The target was the EscE/YscE/SsaE family type III secretion system needle protein co-chaperone from Halomonas.

Target sequence: MNNLNMAGEMSSHDPLLSESLEQRLVQAKLLLDDLERNSSSKDMGALSAARVEFALAARALADELIAQGQQGRERGD

Starting minibinder sequence: SFNLLYIFYKMAKRVSKLVKEASTPRMIRTTKLLVETSIDLMNSIIKYHKKFDTPEAKEIVKMAKKILKMLEKLLKEVEAMS

A model of the two together, with the target as the first chain:
């Protein structure tokens, strides 16, 4: 039985992960803006899907930010 | 639907804890982006669903307004940090 006690990616990869999650949020926002600007399409399926993707991107980014903040608190001792 | 709003409600509560725990300048900037874009979406959802006279649409507007108030308070806090 092997315990994977290797250094976690969370502590050594935060700049790349955070940047990727920010890009995901920005892309979701751009799609929402585009769909609302082109309201003549009235594609409710595309708008609904874009809103779901934005929510998922927002949750993923918030989770990462909270994890980073918790690591900072631990070191502050 | 309510699933979407529930995701945002939980996200807003988690971000509230983040703002209170102090953050690096990068975390503050990213948190502000997250809050601003979420506010825009809540306003869009409210505007769309206010047109319908169904109990479900009324509950969606009520919940979106609650989330909007949380996000607007968070935005003020984040702007005070920057």
């Amino acid at each position: 039985m092997n315990n994977l006690n290797m250094a976690g990616e969370m502590s050594s990869h935060d700049p790349l992960l955070s940047e990727s999650l920010e890009q995901r949020l920005v892309q979701a926002k751009l799609l929402l803006d585009d769909l609302e600007r082109n309201s003549s399409s009235k594609d409710m399926g595309a708008l609904s899907a874009a809103r779901v993707e934005f929510a998922l991107a927002a949750r993923a980014l918030a989770d990462e930010l909270i994890a980073q903040g918790q690591q900072g608190r631990e070191r502050g001792d | 639907s309510f699933n979407l709003l529930y995701i945002f409600y939980k996200m807003a509560k988690r971000v509230s804890k983040l703002v209170k725990e102090a953050s690096t300048p990068r975390m503050i900037r990213t948190t502000k982006l997250l809050v601003e874009t979420s506010i825009d979406l809540m306003n869009s959802i409210i505007k769309y669903h206010k047109k319908f006279d169904t109990p479900e649409a009324k509950e969606i507007v009520k919940m979106a307004k609650k989330i909007l108030k949380m996000l607007e308070k968070l935005l003020k806090e984040v702007e005070a940090m920057s």

All structures and outcomes here came from comparing computer predictions of the complex, and none was measured.

## Variant 1: R26L

With R26L in the binder, the target was predicted to be engaged less well than by the starting design, which remained the parent. R26, on the binder's second helix, had only grazed target P15, S18 and E19. Leucine may have suited that largely polar patch poorly, but the variant could not be placed reliably, and such light contacts did not explain the loss.

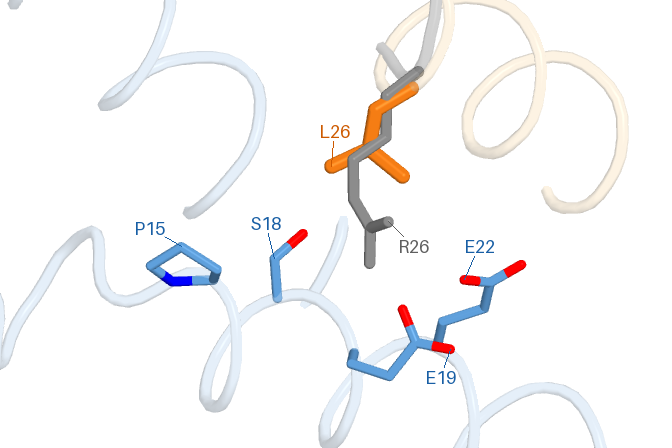
R26L near target P15, S18, E19 and E22, with the old side chain gray, the new one orange and target residues blue. The close-ups each come from a single predicted structure, whose polar contacts are dashed; a bond that most other predictions lack is treated as absent in the text.

## Variant 2: L4D+S38L

L4D+S38L weakened predicted affinity. In the parent, L4 on the first helix rested against target R51, while S38 on the second just reached target F54. Aspartate could in principle have paired with the arginine, but no dependable binding geometry emerged. Either lost nonpolar packing at position 4 or added bulk at 38 could have been responsible.

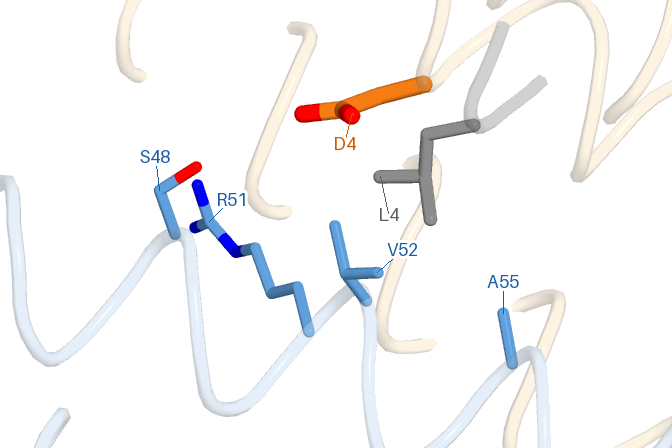
L4D beside target S48, R51, V52 and A55.

## Variant 3: S38Q+D40A

S38Q+D40A was computed to be strongly affinity-reducing. Binder D40 had lain against target K29 and formed a salt bridge with it, which alanine could not do. Glutamine also put a longer polar side chain near target F54. The variant's placement was uncertain, and the two effects could not be separated.

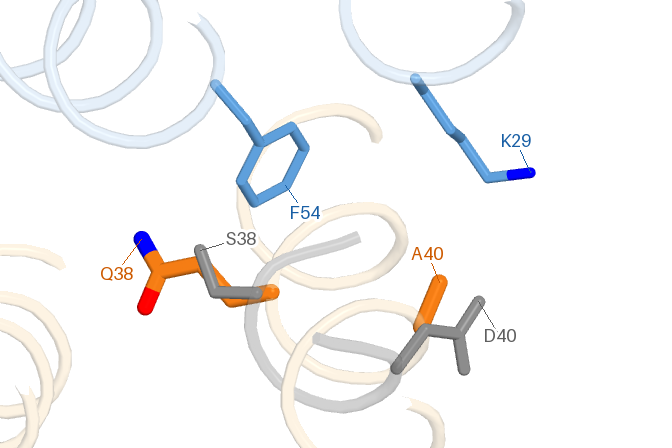
S38Q+D40A with target K29 and F54.

## Variant 4: S44N

With S44N in place, the modelled binder engaged the target about as well as the parent. S44, on the second helix, had hydrogen-bonded to target E36 and R51. Asparagine kept the bond to E36 and packed against it, but the bond to R51 disappeared, as did a salt bridge from binder R29 to target E22. The new packing may have offset these losses. S44N was not kept.

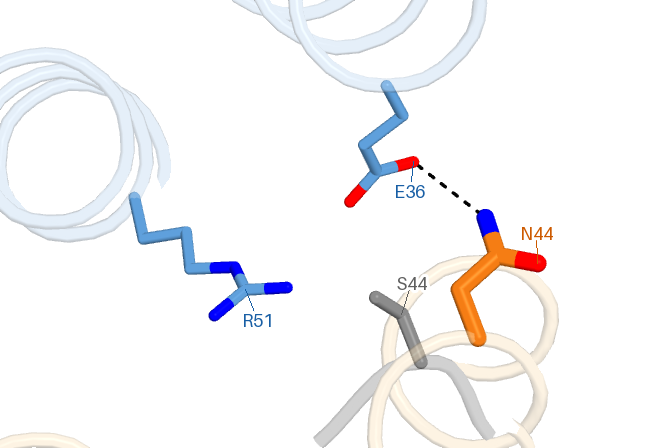
S44N next to target E36 and R51.

## Variant 5: Y48E

Y48E improved predicted affinity. The tyrosine, on the binder's second helix, had leaned on target M44, whereas glutamate formed a salt bridge with target R51. Since this was the only mutation, the gain belonged to it, and a complementary charge was apparently worth more here than an aromatic ring against methionine. This variant became the parent.

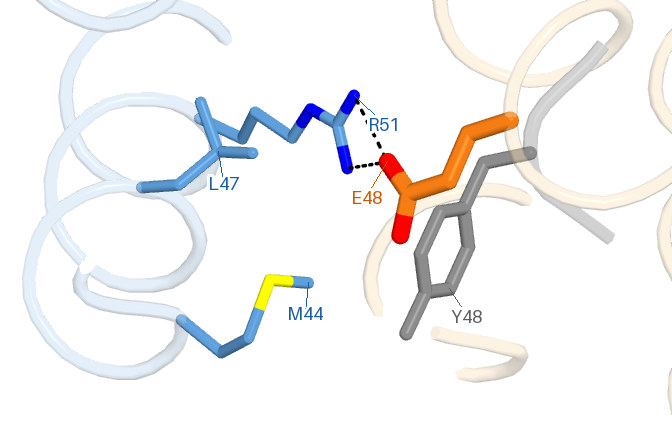
Y48E among target M44, L47 and R51.

## Variant 6: S38F+S44D

The prediction for S38F+S44D was reduced affinity. Binder F38 made contact with target F54 and A58, but D44 traded serine's hydrogen bonds for a negative charge close to target E36. Packing shifted elsewhere too: binder M11 gained target R59, for example, while binder F8 lost target F54. Charge repulsion was a plausible cause, although the new ring may also have displaced its neighbours.

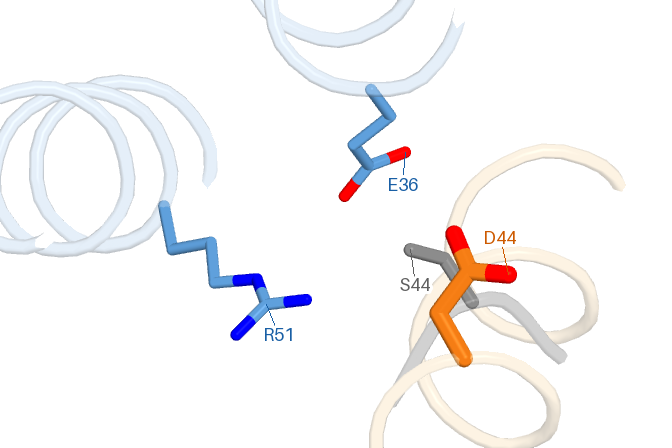
S44D alongside target E36 and R51.

## Variant 7: F8N+L34P

Carrying F8N+L34P, the binder was predicted to engage the target far less well than the parent. Its F8 had covered target F54 and A55, and its L34 had nestled among target L25, A58 and A62. No trustworthy pose was found for the variant. Both mutations removed hydrophobic surface, and proline, which lacks the backbone NH needed for helical hydrogen bonding, probably also disturbed the second helix.

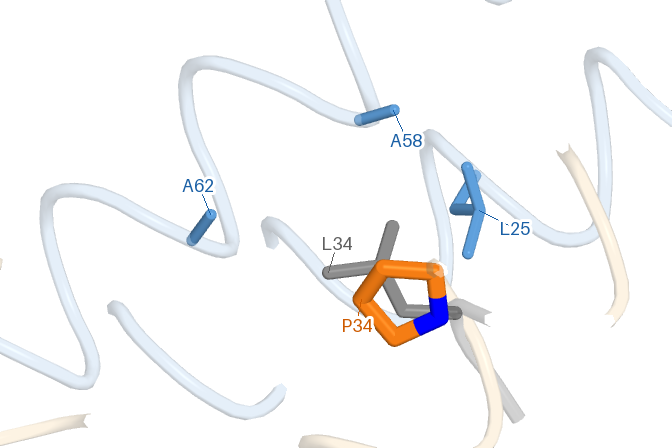
L34P, with the variant laid onto the parent's pose, near target L25, A58 and A62.

## Variant 8: R14W+E48Q

R14W+E48Q sharply weakened computed affinity. On the binder's first helix, tryptophan preserved the packing of R14 against target I66 but gave up its salt bridge to target D63. Binder Q48 still reached target R51, though through a neutral hydrogen bond. With contact retained at both sites, the loss of charge pairing was the likeliest explanation, but each mutation's share was unknown.

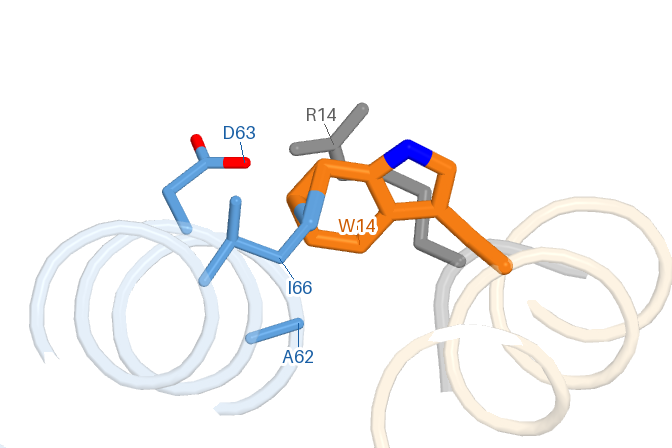
R14W beside target A62, D63 and I66.

## Variant 9: R26G

R26G was roughly affinity-neutral in the prediction. In this parent, R26 hydrogen-bonded to target S18, and glycine made no lasting contact in its place. That bond therefore seemed dispensable, which suggested that the earlier R26L result reflected something other than simply losing arginine. The parent kept R26.

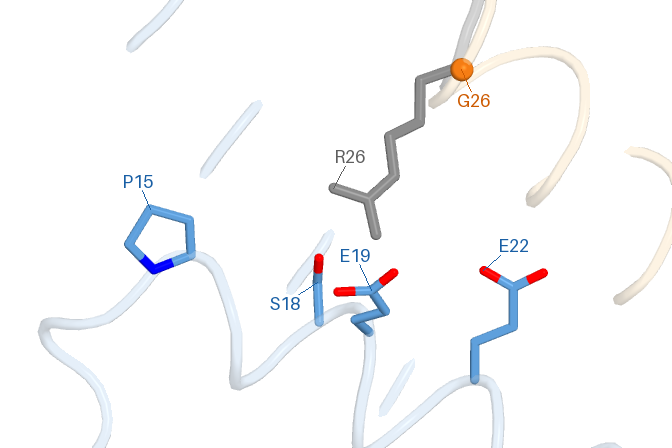
R26G near target P15, S18, E19 and E22.

## Variant 10: S38K

With S38K in place, predicted engagement fell far below the parent's. The small serine had only brushed target F54, and the lysine variant had no well-defined position on the target. A long, charged side chain was probably hard to accommodate beside this nonpolar surface. This single mutation showed that a position making little contact could still be very sensitive to replacement.

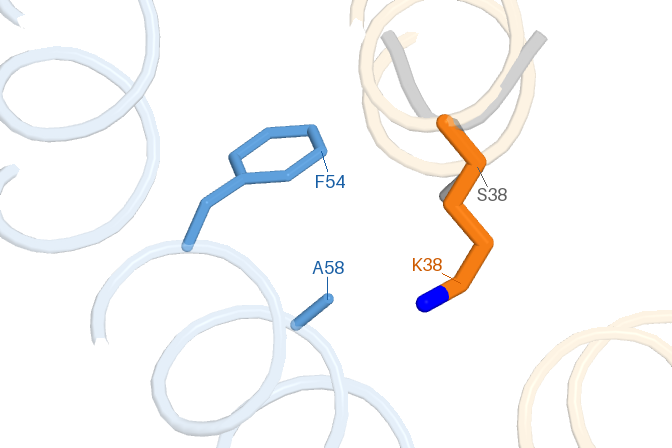
S38K with target F54 and A58.

## Variant 11: T37S

T37S left expected affinity essentially as it was. Serine, in the middle of the binder's second helix, sat against target K29 and F54 just as threonine had. The extra methyl group of threonine thus appeared to add little, and the mutation was not carried forward.

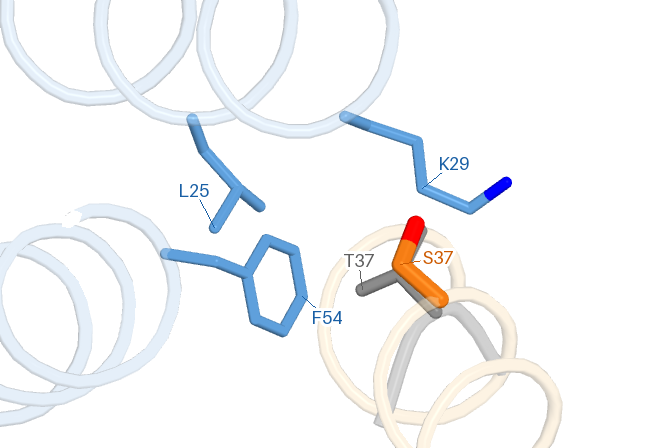
T37S among target L25, K29 and F54.

## Variant 12: R26K+E48V

R26K+E48V came out as strongly affinity-reducing in the model. Binder K26 lost arginine's hydrogen bond to target S18, and V48 kept only a glancing contact with target R51 in place of the salt bridge. Because even glycine had been tolerated at 26, E48V was the likelier cause, though it was not tested alone.

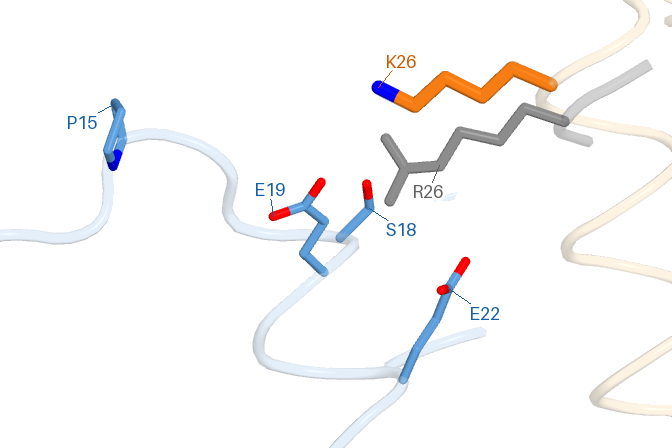
R26K close to target P15, S18, E19 and E22.

## Variant 13: F8E+T30L

With F8E+T30L, the target was predicted to be engaged better than by the parent. Binder E8 stayed against target A55 but lacked phenylalanine's contact with F54. On the second helix, L30 touched target E22 and L65, where threonine had also reached L61.

These local contacts did not explain the gain. Elsewhere, however, binder K17 now met target I66 and binder L18 met target A62, so the first helix may have seated more favorably. Both mutations passed into the new parent, and neither could be credited alone.

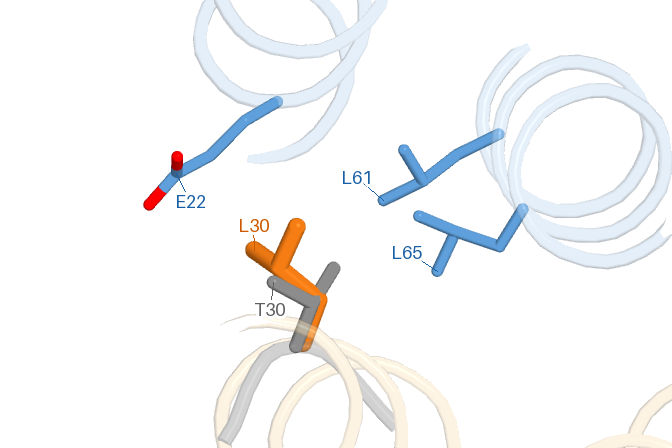
T30L beside target E22, L61 and L65.

## Variant 14: L18D

L18D greatly weakened predicted affinity. L18, on the binder's first helix, had occupied a hydrophobic patch formed by target A62, L65 and I66, and the variant could not be positioned with confidence. Aspartate is branched like leucine but shorter and charged. Burying it there would probably have stripped water from its carboxylate without supplying a polar partner.

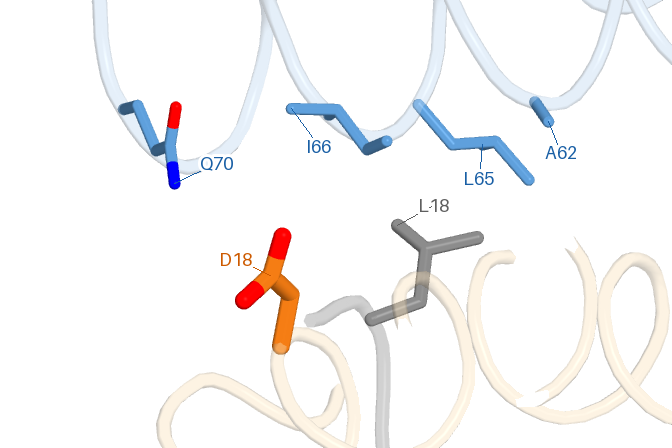
L18D among target A62, L65, I66 and Q70.

## Variant 15: L33P

The computed effect of L33P was a large drop in affinity. Binder L33 had rested on target L25, whereas proline held no stable contact. Neighbouring binder L34 also lost target L61 and A62, and binder L18 lost A62. New contacts, including a salt bridge from binder R26 to target E22, did not compensate. Changes spreading beyond the mutated site were consistent with proline distorting the second helix.

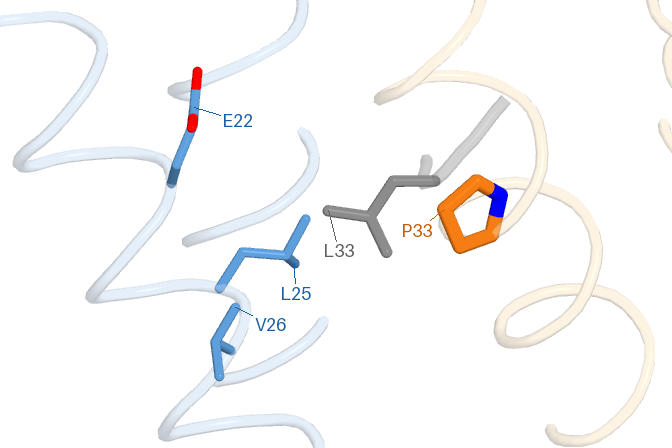
L33P near target E22, L25 and V26.

## Variant 16: M27N+S44K

With M27N+S44K in place, modelled engagement was far poorer than the parent's. Binder position 27 only skimmed the surface around target L65, before and after. Binder K44 lay against target E36 but lost serine's hydrogen bonds to E36 and R51. Lysine may have been too long, or its charge unwelcome near R51, although a cost from M27N could not be excluded.

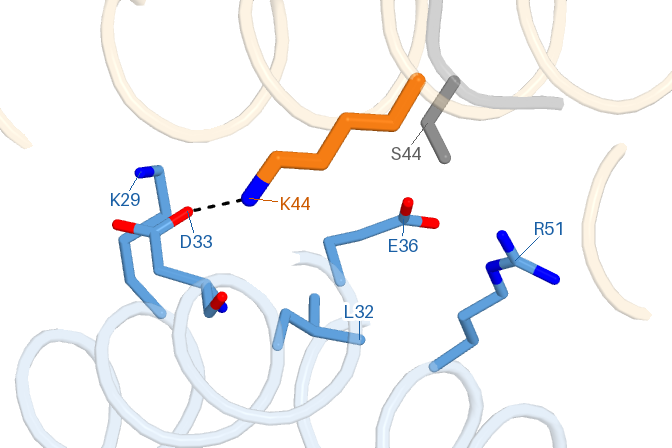
S44K with target K29, L32, D33, E36 and R51.

## Variant 17: L34I+L41I

L34I+L41I raised predicted affinity. Binder I34 retained target L25 and A58 while releasing L61 and A62, and binder I41 added target L32 to the existing contacts with R51 and F54. Farther away, binder R26 gained a salt bridge to target E22 and a hydrogen bond to the backbone of S18. Binder L4 reached target V52, while binder L30, L33 and D40 lost some packing.

Isoleucine has leucine's size but branches nearer the backbone, so the gain plausibly came from a better fit in shape. The pair was carried forward together.

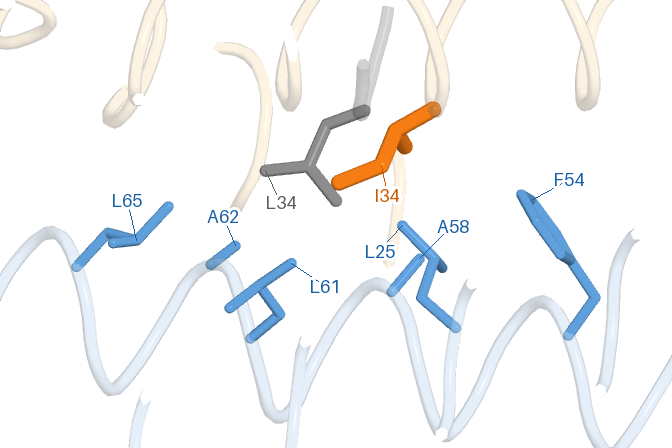
L34I among target L25, F54, A58, L61, A62 and L65.

## Variant 18: I41Y

I41Y was predicted to be affinity-reducing. Binder I41 had fitted among target L32, R51 and F54, but tyrosine kept only R51. Binder E8 also lost target A55, and gains such as binder L30 against target L65 did not make up the difference. The site appeared to suit a compact aliphatic side chain better than a large ring with a polar tip, and I41 stayed.

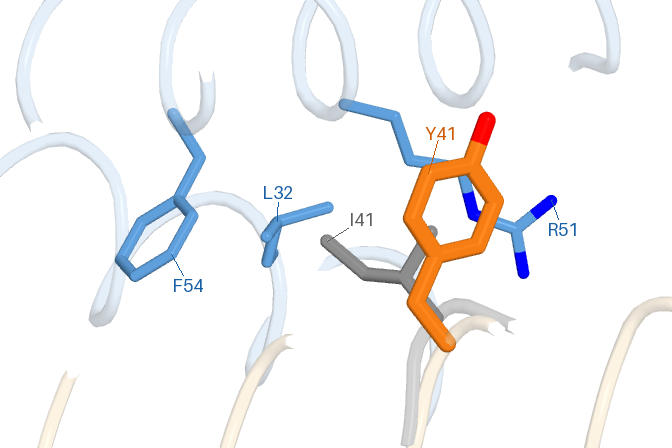
I41Y beside target L32, R51 and F54.

## The best design and the target's preferences

The best design was variant 17, which carried F8E+T30L+L34I+L41I+Y48E. It was predicted to bind far better than the starting design, and its interface was modelled with confidence.

Final sequence: SFNLLYIEYKMAKRVSKLVKEASTPRMIRLTKLIVETSIDIMNSIIKEHKKFDTPEAKEIVKMAKKILKMLEKLLKEVEAMS

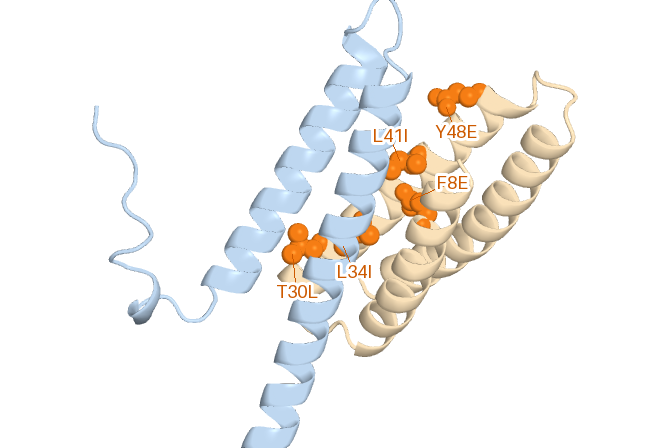
The final complex, with the target pale blue, the binder pale orange and side chains that differ from the start as orange spheres.

The predictions favored a hydrophobic face built from two binder helices. On the first, L18 covered target A62, L65 and I66, with binder L4, I7 and M11 extending the packing along target residues R51 to R59. On the second, L30 met target E22 and L61, I34 met L25 and A58, and I41 met L32, R51 and F54. Aliphatic side chains suited these sites, while serine and threonine served about equally at binder position 37.

Around this face, the predictions favored complementary charges. The clearest case was glutamate at binder 48, paired with target R51 despite the nearby target E36. Arginine at binder 14, opposite target D63, also looked valuable, though it was only changed as part of a pair. Serine was best left at binder 38, and a small neutral hydrogen-bonding residue, serine or asparagine, suited 44.

The predictions argued against proline within the second helix, aspartate at binder 18, lysine at 38, tyrosine at 41 and leucine at 26. Other large residues at 38, either charge at 44 and neutral replacements for E48 were also disfavored, with less certainty, because each came with a second mutation.